User: The target is a DUF4296 domain-containing protein from Cytophagales bacteria, and the stretch used here may be only one domain of it. The starting binder is an antibody Fv, a paired VH and VL.

Target sequence: MKKLFLLAVSCLFFTCGSKEELPEGLLSESEMIDIMIDIRVAEGKVTHLLLKPDSAKQVFKIMEKRIFEEHDVDTVAYKSSYQYYLLHPEKASVIFSATLDSLNVMKERVTNQR

Starting design: VH: EVKLEESGGGLVQPGGSMKLSCAASGFTLDDNFLNWVRQSPEKGLEWVAEIVQNDDDVAIYYAESVKERFTILRDDSKSSVYLQMNSLRAEDTGIYYCSRGYLSFSGDIYFLIDVWGAGTTVTVSS VL: DIQMTQSPTSLSASVGETVTITCRTSENIGNVLTWYQQKQGKSPQVLVYNANKLYDGVPSRFSGSGSGTQYSLKINSLQPEDFGTYYCQHYSDYPRTFGGGTKLEIK

Backbone model:
Amino acid sequence: MKKLFLLAVSCLFFTCGSKEELPEGLLSESEMIDIMIDIRVAEGKVTHLLLKPDSAKQVFKIMEKRIFEEHDVDTVAYKSSYQYYLLHPEKASVIFSATLDSLNVMKERVTNQR
Amino acid sequence: EVKLEESGGGLVQPGGSMKLSCAASGFTLDDNFLNWVRQSPEKGLEWVAEIVQNDDDVAIYYAESVKERFTILRDDSKSSVYLQMNSLRAEDTGIYYCSRGYLSFSGDIYFLIDVWGAGTTVTVSS
Amino acid sequence: DIQMTQSPTSLSASVGETVTITCRTSENIGNVLTWYQQKQGKSPQVLVYNANKLYDGVPSRFSGSGSGTQYSLKINSLQPEDFGTYYCQHYSDYPRTFGGGTKLEIK
């Protein structure tokens, strides 16, 4: 009876501890990576239009909103998460590296298909 | 069907004021580029102003010839765009079109005026 | 401001002829150039977008070409319904400048 109770309490502590590393309302590292990939692709598409700065700014804002809608994500949540990860360099490094790696794989596929 | 319908044109004396209205149907104004374009025999088509807005993020641009005299406005509750014209001059005479600047991401990316109203005539004359 | 210079200002042609209208820009506008047709008493309508892409429902006798600072609209085998005024426009910058127009008349 005491051994079973102690085991149950230990499981609850481990479970509780592992569930609350990320502040509420922030996006996970995986969600940030997926959104950042889409944003970088959209930036490339806008660049190919050769729009002047003011026009490019307005086009990109609309593309960004559509990206957030596609991911079912609020703009405020994305901005807050971005600032959170910038204050945590070890997590930011994971996000930026994974984003870059995915973009490089996409670029290599297009190049090799030629 | 996407439609734009202008109203409010007419005769006005130099130095006077006039407000044009544009009623939109078949789309929401958010994330669209709403324009006023005018036409006269002397200048042909002349872009006047643009408003693009989503929620609280608003951008407004004017042709230099109308800057500080004209104000473009948007009212989402009426699905409408307005052009307040002050200090009118003879050279402001023309047909005023409401139009939509459209941005497409489906297939090719393109950016153009795709929908025009029928226009409303403004005559600035003594 | 990006200036748009259209030529010719007016053009007379017969049904069945091929005509070319040009638009020269003061700066490189990339692909963000549109050709409009305006029939008398009507508002403008899109013919060609992105310099060389035919808008949905536009007859294939219309074609666009060019890049950088020089663009052309070509109309093969003119039809009676093609008479009117043609405008180029860029959407690359503010202001969204139009060309001066080309009036196409029946000879």

Where does this Fv sit, and what holds it there?

Reply: It sits on a helical surface of the target, plus the short loop Leu50, Leu51 and Lys52. That surface mixes greasy residues (Leu49, Val59, Ile62, Met63) with positive ones (Lys45, Lys61, Lys65, Arg66) and polar ones (Asp54, Ser55, Gln58). VH covers most of the helices: Asp30 and Asp31 form salt bridges with Lys65, Asp57 forms one with Lys61, and Phe33, Leu103, Phe105 and Ile109 supply greasy contacts. VL covers the loop and the residues just after it, with Glu27 salt-bridged to Lys52 and Tyr94 against Asp54 and Ser55. Numbers run sequentially along each chain, not by an antibody scheme. All of this, poses and binding effects alike, is computed; nothing has been measured.

User: Start with VL. What happens when Asn28 to Gln, in CDR-L1, is combined with Arg96 to Gln, in CDR-L3?

Reply: This mutant is a poorer predicted binder than the start, so neither mutation is kept. Asn28 uses its backbone to hydrogen-bond the target's Lys52, and Arg96 hydrogen-bonds Ser55. Neither glutamine holds a steady contact. Losing two polar links probably costs more than the small gains in VH packing return, though the pair can't be separated.

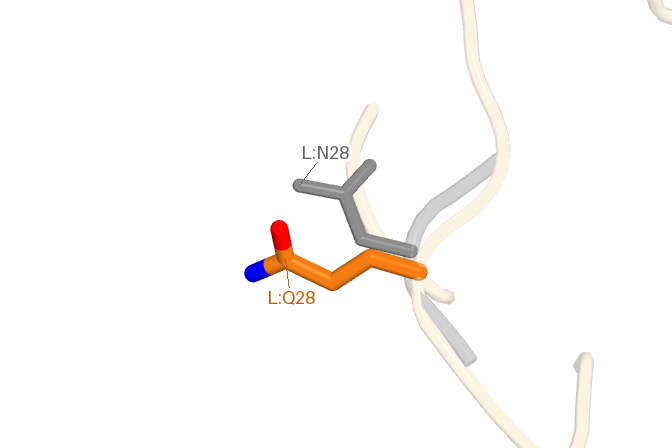
VL Asn28 to Gln, with the old side chain in gray and the new one in orange; the target is blue in these close-ups, but none of its residues is close enough to be drawn here. The close-ups each come from a single predicted structure, whose polar contacts are dashed; the description keeps to bonds found in a majority of the models.

User: Now VH: Phe33 to Tyr in CDR-H1, together with Ile109 to Ser in CDR-H3?

Reply: The predicted effect is negative, and the starting design remains the running best. Tyr33 gains a hydrogen bond to the target's Gln58 and still packs against Ile62. Ser109 stays near Lys45 and Leu49, as Ile109 does. Serine is smaller and more polar, so it likely offers less greasy surface to Leu49, but the mutations come together and the blame can't be assigned.

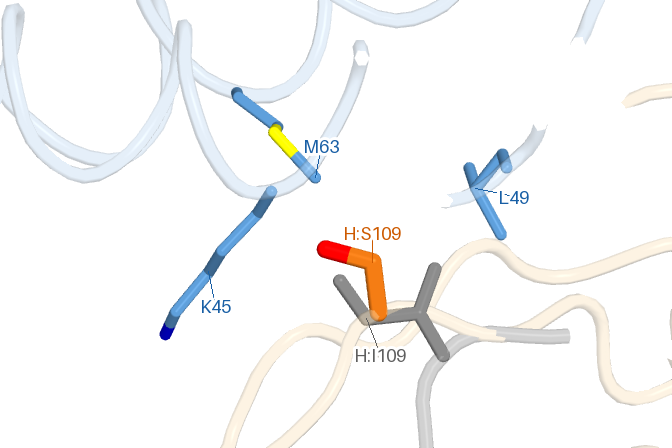
VH Ile109 to Ser, beside the target's Lys45, Leu49 and Met63.

User: What about VH Leu103 to Gly, in the middle of CDR-H3?

Reply: It is predicted to weaken binding by a large margin, and is dropped. Leu103 packs against the target's Val59 and Ile62. With glycine, the model can't place the residue reliably, so its new contacts can't be read. The plainest inference is that removing the whole side chain leaves those two greasy residues without a partner.

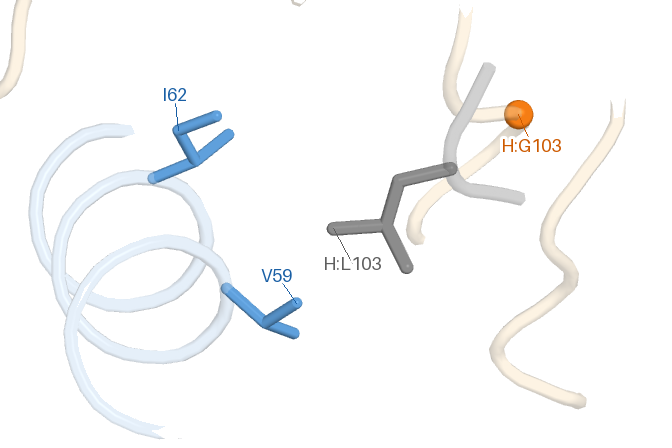
VH Leu103 to Gly, near the target's Val59 and Ile62.

User: And a bulkier residue at VH 109, Ile109 to Trp?

Reply: That mutant ranks worse, so isoleucine stays. Trp109 keeps Lys45 but trades Leu49 for Met63 and Arg66. Elsewhere in VH, Asp30 loses its salt bridge with Lys65 and Tyr61 its hydrogen bond to Gln58. Tryptophan's size may force the neighbouring contacts to shift.

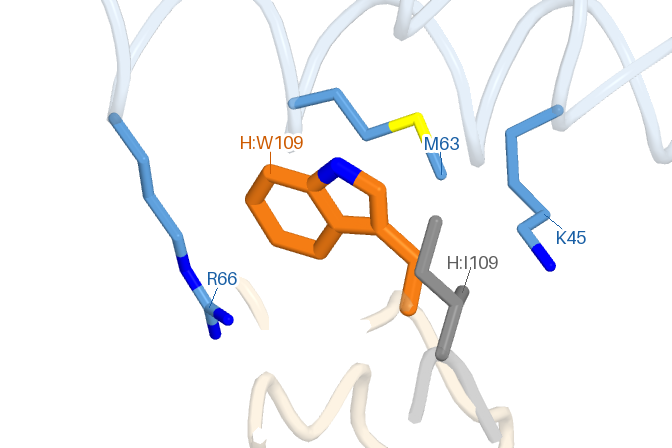
VH Ile109 to Trp, with the old binder laid onto the new pose, near the target's Lys45, Met63 and Arg66.

User: Try a small change in CDR-H2: VH Val52 to Ile.

Reply: This one is predicted to bind more tightly, and Ile52 is carried forward in a new running best. Both valine and isoleucine pack against the target's Gln58. Isoleucine is slightly larger and just as greasy, so it may fill the space there a little better. Ile109 also picks up Met63, while VL Val32 loses Leu49.

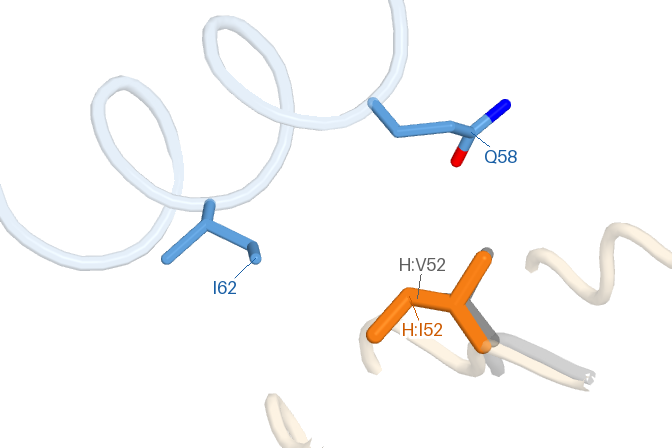
VH Val52 to Ile, near the target's Gln58 and Ile62.

User: With Ile52 in place, what does VL Ser92 to Phe do in CDR-L3?

Reply: It is a poorer predicted binder, and Ser92 stays. Yet the contact list grows: the backbone hydrogen bond with the target's Lys52 survives, a new one reaches Ser55, and the phenyl ring packs against Leu50, Leu51 and Lys52. The contacts don't explain the loss.

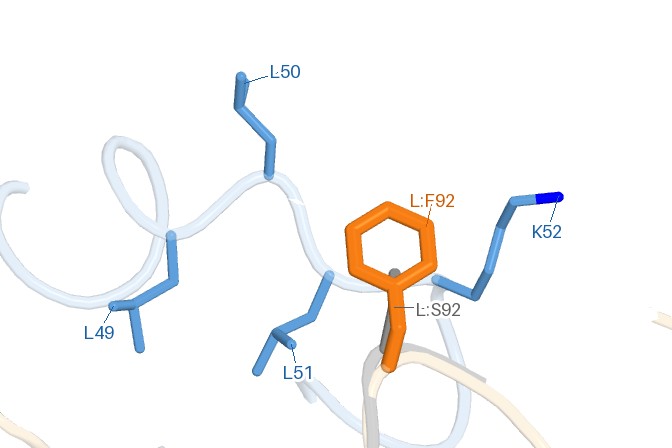
VL Ser92 to Phe, near the target's Leu49, Leu50, Leu51 and Lys52.

User: Back to CDR-H3: VH Phe105 to Leu, on its own?

Reply: The prediction is again negative, and Phe105 stays for now. Phe105 packs against the target's Ile62, Met63 and Arg66; Leu105 keeps the last two but loses Ile62. The smaller side chain probably covers less of this greasy patch. In VL, Tyr94 also loses its packing on Ser55.

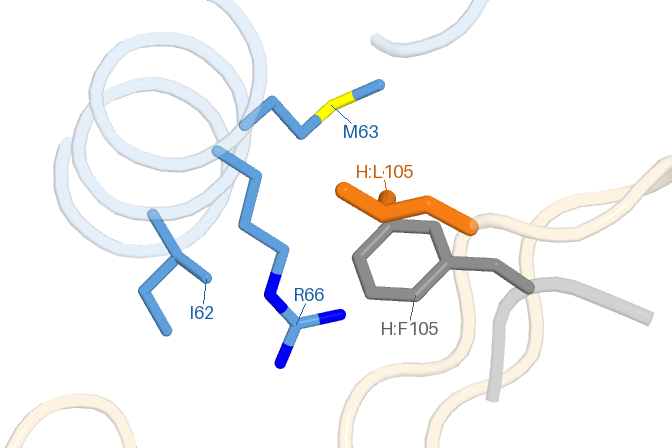
VH Phe105 to Leu, near the target's Ile62, Met63 and Arg66.

User: What if VH Phe105 to Leu and VL Ser92 to Phe are made together?

Reply: The double mutant ranks far worse than the running best, and neither mutation is adopted. Leu105 again lacks Ile62, and Phe92 again packs on the target's Leu50, Leu51 and Lys52. Each mutation is already unfavorable alone, and the two don't appear to rescue each other.

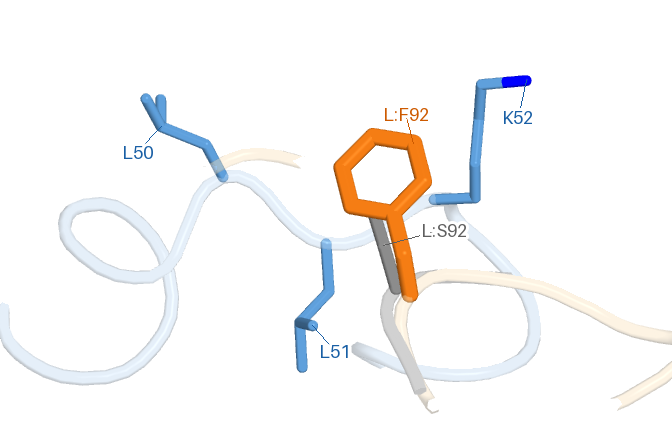
VL Ser92 to Phe from the double mutant, near the target's Leu50, Leu51 and Lys52.

User: Then pair VH Phe105 to Leu with a CDR-H2 mutation, VH Asn54 to Val.

Reply: This pair is predicted to strengthen binding, so Val54 and Leu105 join Ile52 in the running best. Asn54 only grazes the target's Gln58, Lys61 and Ile62, whereas Val54 packs firmly on Lys61, Ile62 and Lys65. Leu105 still misses Ile62. Because Leu105 alone ranks worse on the same parent, Val54 is the favorable addition in its presence, plausibly because a greasy side chain suits Ile62 better than a polar one. The gain comes even though VH Asp30 loses its salt bridge with Lys65.

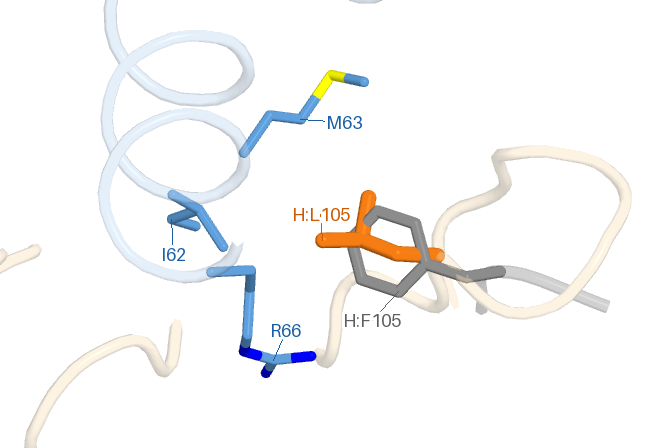
VH Phe105 to Leu from the double mutant, near the target's Ile62, Met63 and Arg66.

User: Does the new residue tolerate a polar swap? Take VH Val54 to Thr, with VL Tyr91 to Phe in CDR-L3.

Reply: The mutant ranks worse, and both original residues stay. Thr54 is close to valine in size but more polar, and it makes only glancing contact with the target's Lys61, Ile62 and Lys65. Phe91 loses the hydrogen bond that Tyr91's backbone makes to Ser55. Asp30 regains its salt bridge with Lys65, which evidently isn't enough. Either mutation could be responsible.

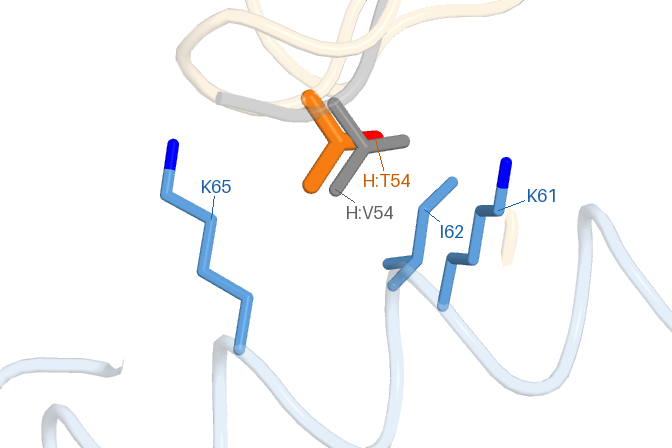
VH Val54 to Thr, near the target's Lys61, Ile62 and Lys65.

User: Next, VH Asp57 to Gly in CDR-H2 with VL Ser92 to Val.

Reply: Binding is predicted to be much weaker, and the running best is unchanged. Asp57 forms a salt bridge with the target's Lys61; Gly57 touches nothing steadily. Val92 keeps the backbone link to Lys52 but loses the hydrogen bond from serine's side chain to the backbone of Leu50. Losing a negative charge opposite a lysine is a likely contributor, though the pair leaves the shares unknown.

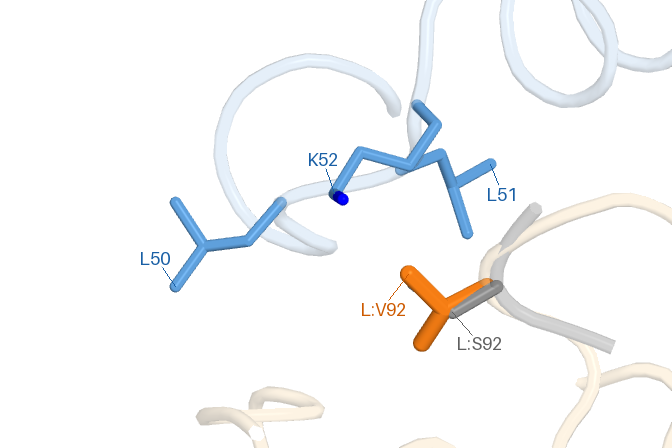
VL Ser92 to Val, near the target's Leu50, Leu51 and Lys52.

User: How about two mutations in CDR-L3, VL Tyr91 to Phe and VL Asp93 to Tyr?

Reply: Together they are a far poorer predicted binder, and neither is kept. Phe91 again loses the backbone hydrogen bond to the target's Ser55. Tyr93 still packs on Lys52 and gains packing and a hydrogen bond at Asp54, but it gives up aspartate's negative charge beside that lysine. Arg96 also loses its hydrogen bond to Ser55. The charge loss may matter, but this mutant can't isolate it.

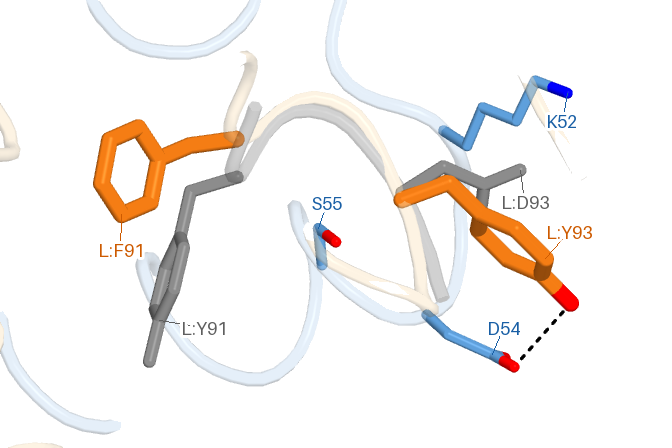
VL Tyr91 to Phe and VL Asp93 to Tyr, near the target's Lys52, Asp54 and Ser55.

User: Does VL Ser92 to Phe look different on this newer running best?

Reply: No, the predicted effect is still negative, and serine stays. Phe92 packs on the target's Leu50, Leu51 and Lys52 and keeps the backbone link to Lys52. What goes is the serine side chain's hydrogen bond to the backbone of Leu50, along with Arg96's bond to Ser55. Those polar losses may outweigh the added packing here.

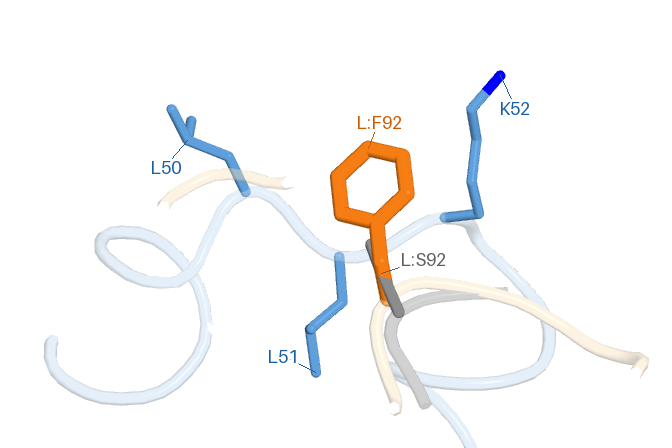
VL Ser92 to Phe on the newer parent, near the target's Leu50, Leu51 and Lys52.

User: Now one mutation in each chain: VH Tyr102 to Trp in CDR-H3 and VL Tyr94 to Gly in CDR-L3.

Reply: This mutant ranks far worse, and both tyrosines remain. Position 102 lies at the edge, and tyrosine and tryptophan alike only brush the target's Arg66. Tyr94 packs on Asp54 and Ser55, while Gly94 has little left to touch Ser55 with. Losing that aromatic side chain is the likelier cause, but the mutations aren't tested apart.

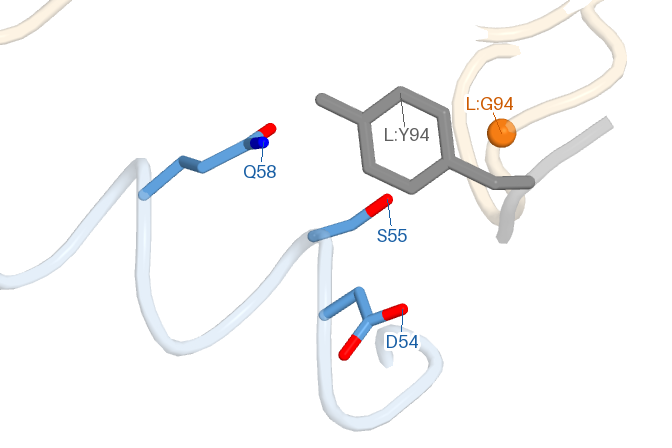
VL Tyr94 to Gly, near the target's Asp54, Ser55 and Gln58.

User: And VH Ile109 to Leu with VL Asp93 to Tyr?

Reply: The pair is predicted to bind far more weakly, so Ile109 and Asp93 stay. Leu109 keeps the target's Lys45, Leu49 and Met63 and even adds Val46, so its own contacts show no obvious fault. Tyr93 stays on Lys52 but, as before, without the negative charge, which may be part of the problem. Tyr91's backbone bond to Ser55 is lost too.

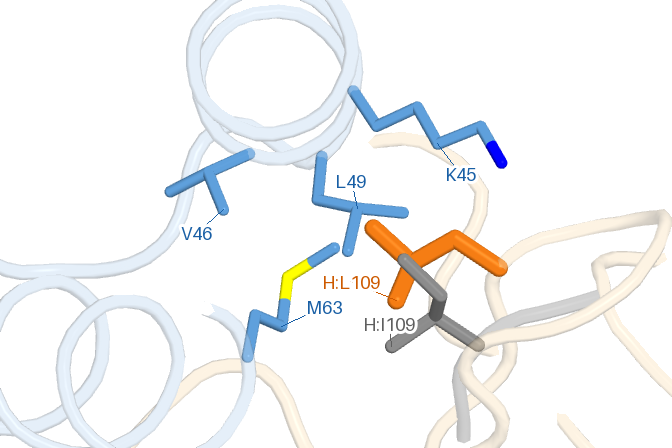
VH Ile109 to Leu, near the target's Lys45, Val46, Leu49 and Met63.

User: Which design stands as the overall best, and what does it teach?

Reply: The best is the start plus three VH mutations: Val52 to Ile, Asn54 to Val and Phe105 to Leu. It ranks far better than the start, though its modelled interface is only moderately confident.

Final design: VH: EVKLEESGGGLVQPGGSMKLSCAASGFTLDDNFLNWVRQSPEKGLEWVAEIIQVDDDVAIYYAESVKERFTILRDDSKSSVYLQMNSLRAEDTGIYYCSRGYLSLSGDIYFLIDVWGAGTTVTVSS VL: DIQMTQSPTSLSASVGETVTITCRTSENIGNVLTWYQQKQGKSPQVLVYNANKLYDGVPSRFSGSGSGTQYSLKINSLQPEDFGTYYCQHYSDYPRTFGGGTKLEIK

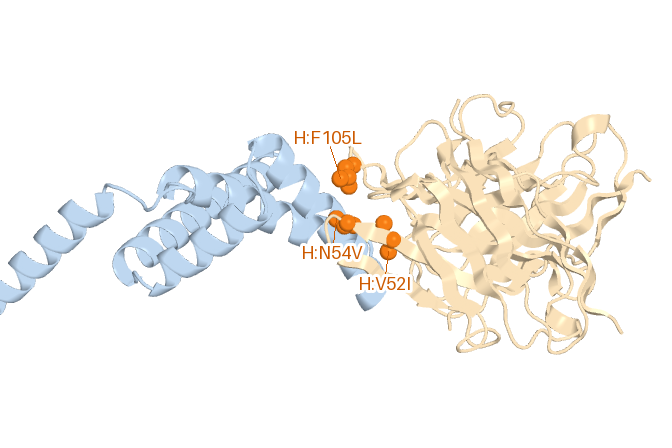
The whole final complex, with the target in pale blue, the binder in pale orange, and the side chains that differ from the start as orange spheres.

User: So what does this target want from a binder?

Reply: The predictions favor a greasy VH center framed by negative charge. Leu103 should stay a sizeable greasy residue over Val59 and Ile62, since glycine there is strongly unfavorable. Isoleucine suits position 52, over Gln58. Valine suits 54, beside Ile62 and the lysines; asparagine looks poorer, and threonine is doubtful because it comes with another mutation. Isoleucine is the safest choice at 109: tryptophan alone ranks worse, and serine and leucine do so only in pairs. Leucine at 105 is favored only alongside Val54, not by itself.

Around that center, acids suit the lysines. Asp57 faces Lys61, and Asp31 and Asp55 face Lys65; removing Asp57 coincides with a large predicted loss, though in a pair. In VL, keep Ser92 small and polar: phenylalanine ranks worse each time, even with more contacts. Asp93 beside Lys52, Tyr94 over Asp54 and Ser55, and the hydrogen bonds of Tyr91 and Arg96 to Ser55 also look worth keeping, but those positions change only in combination, so that advice is tentative.

Avoid glycine at contact positions, bulk at VL 92, and trading away negative charge near the lysines. Above all, don't judge a mutation by its number of contacts alone.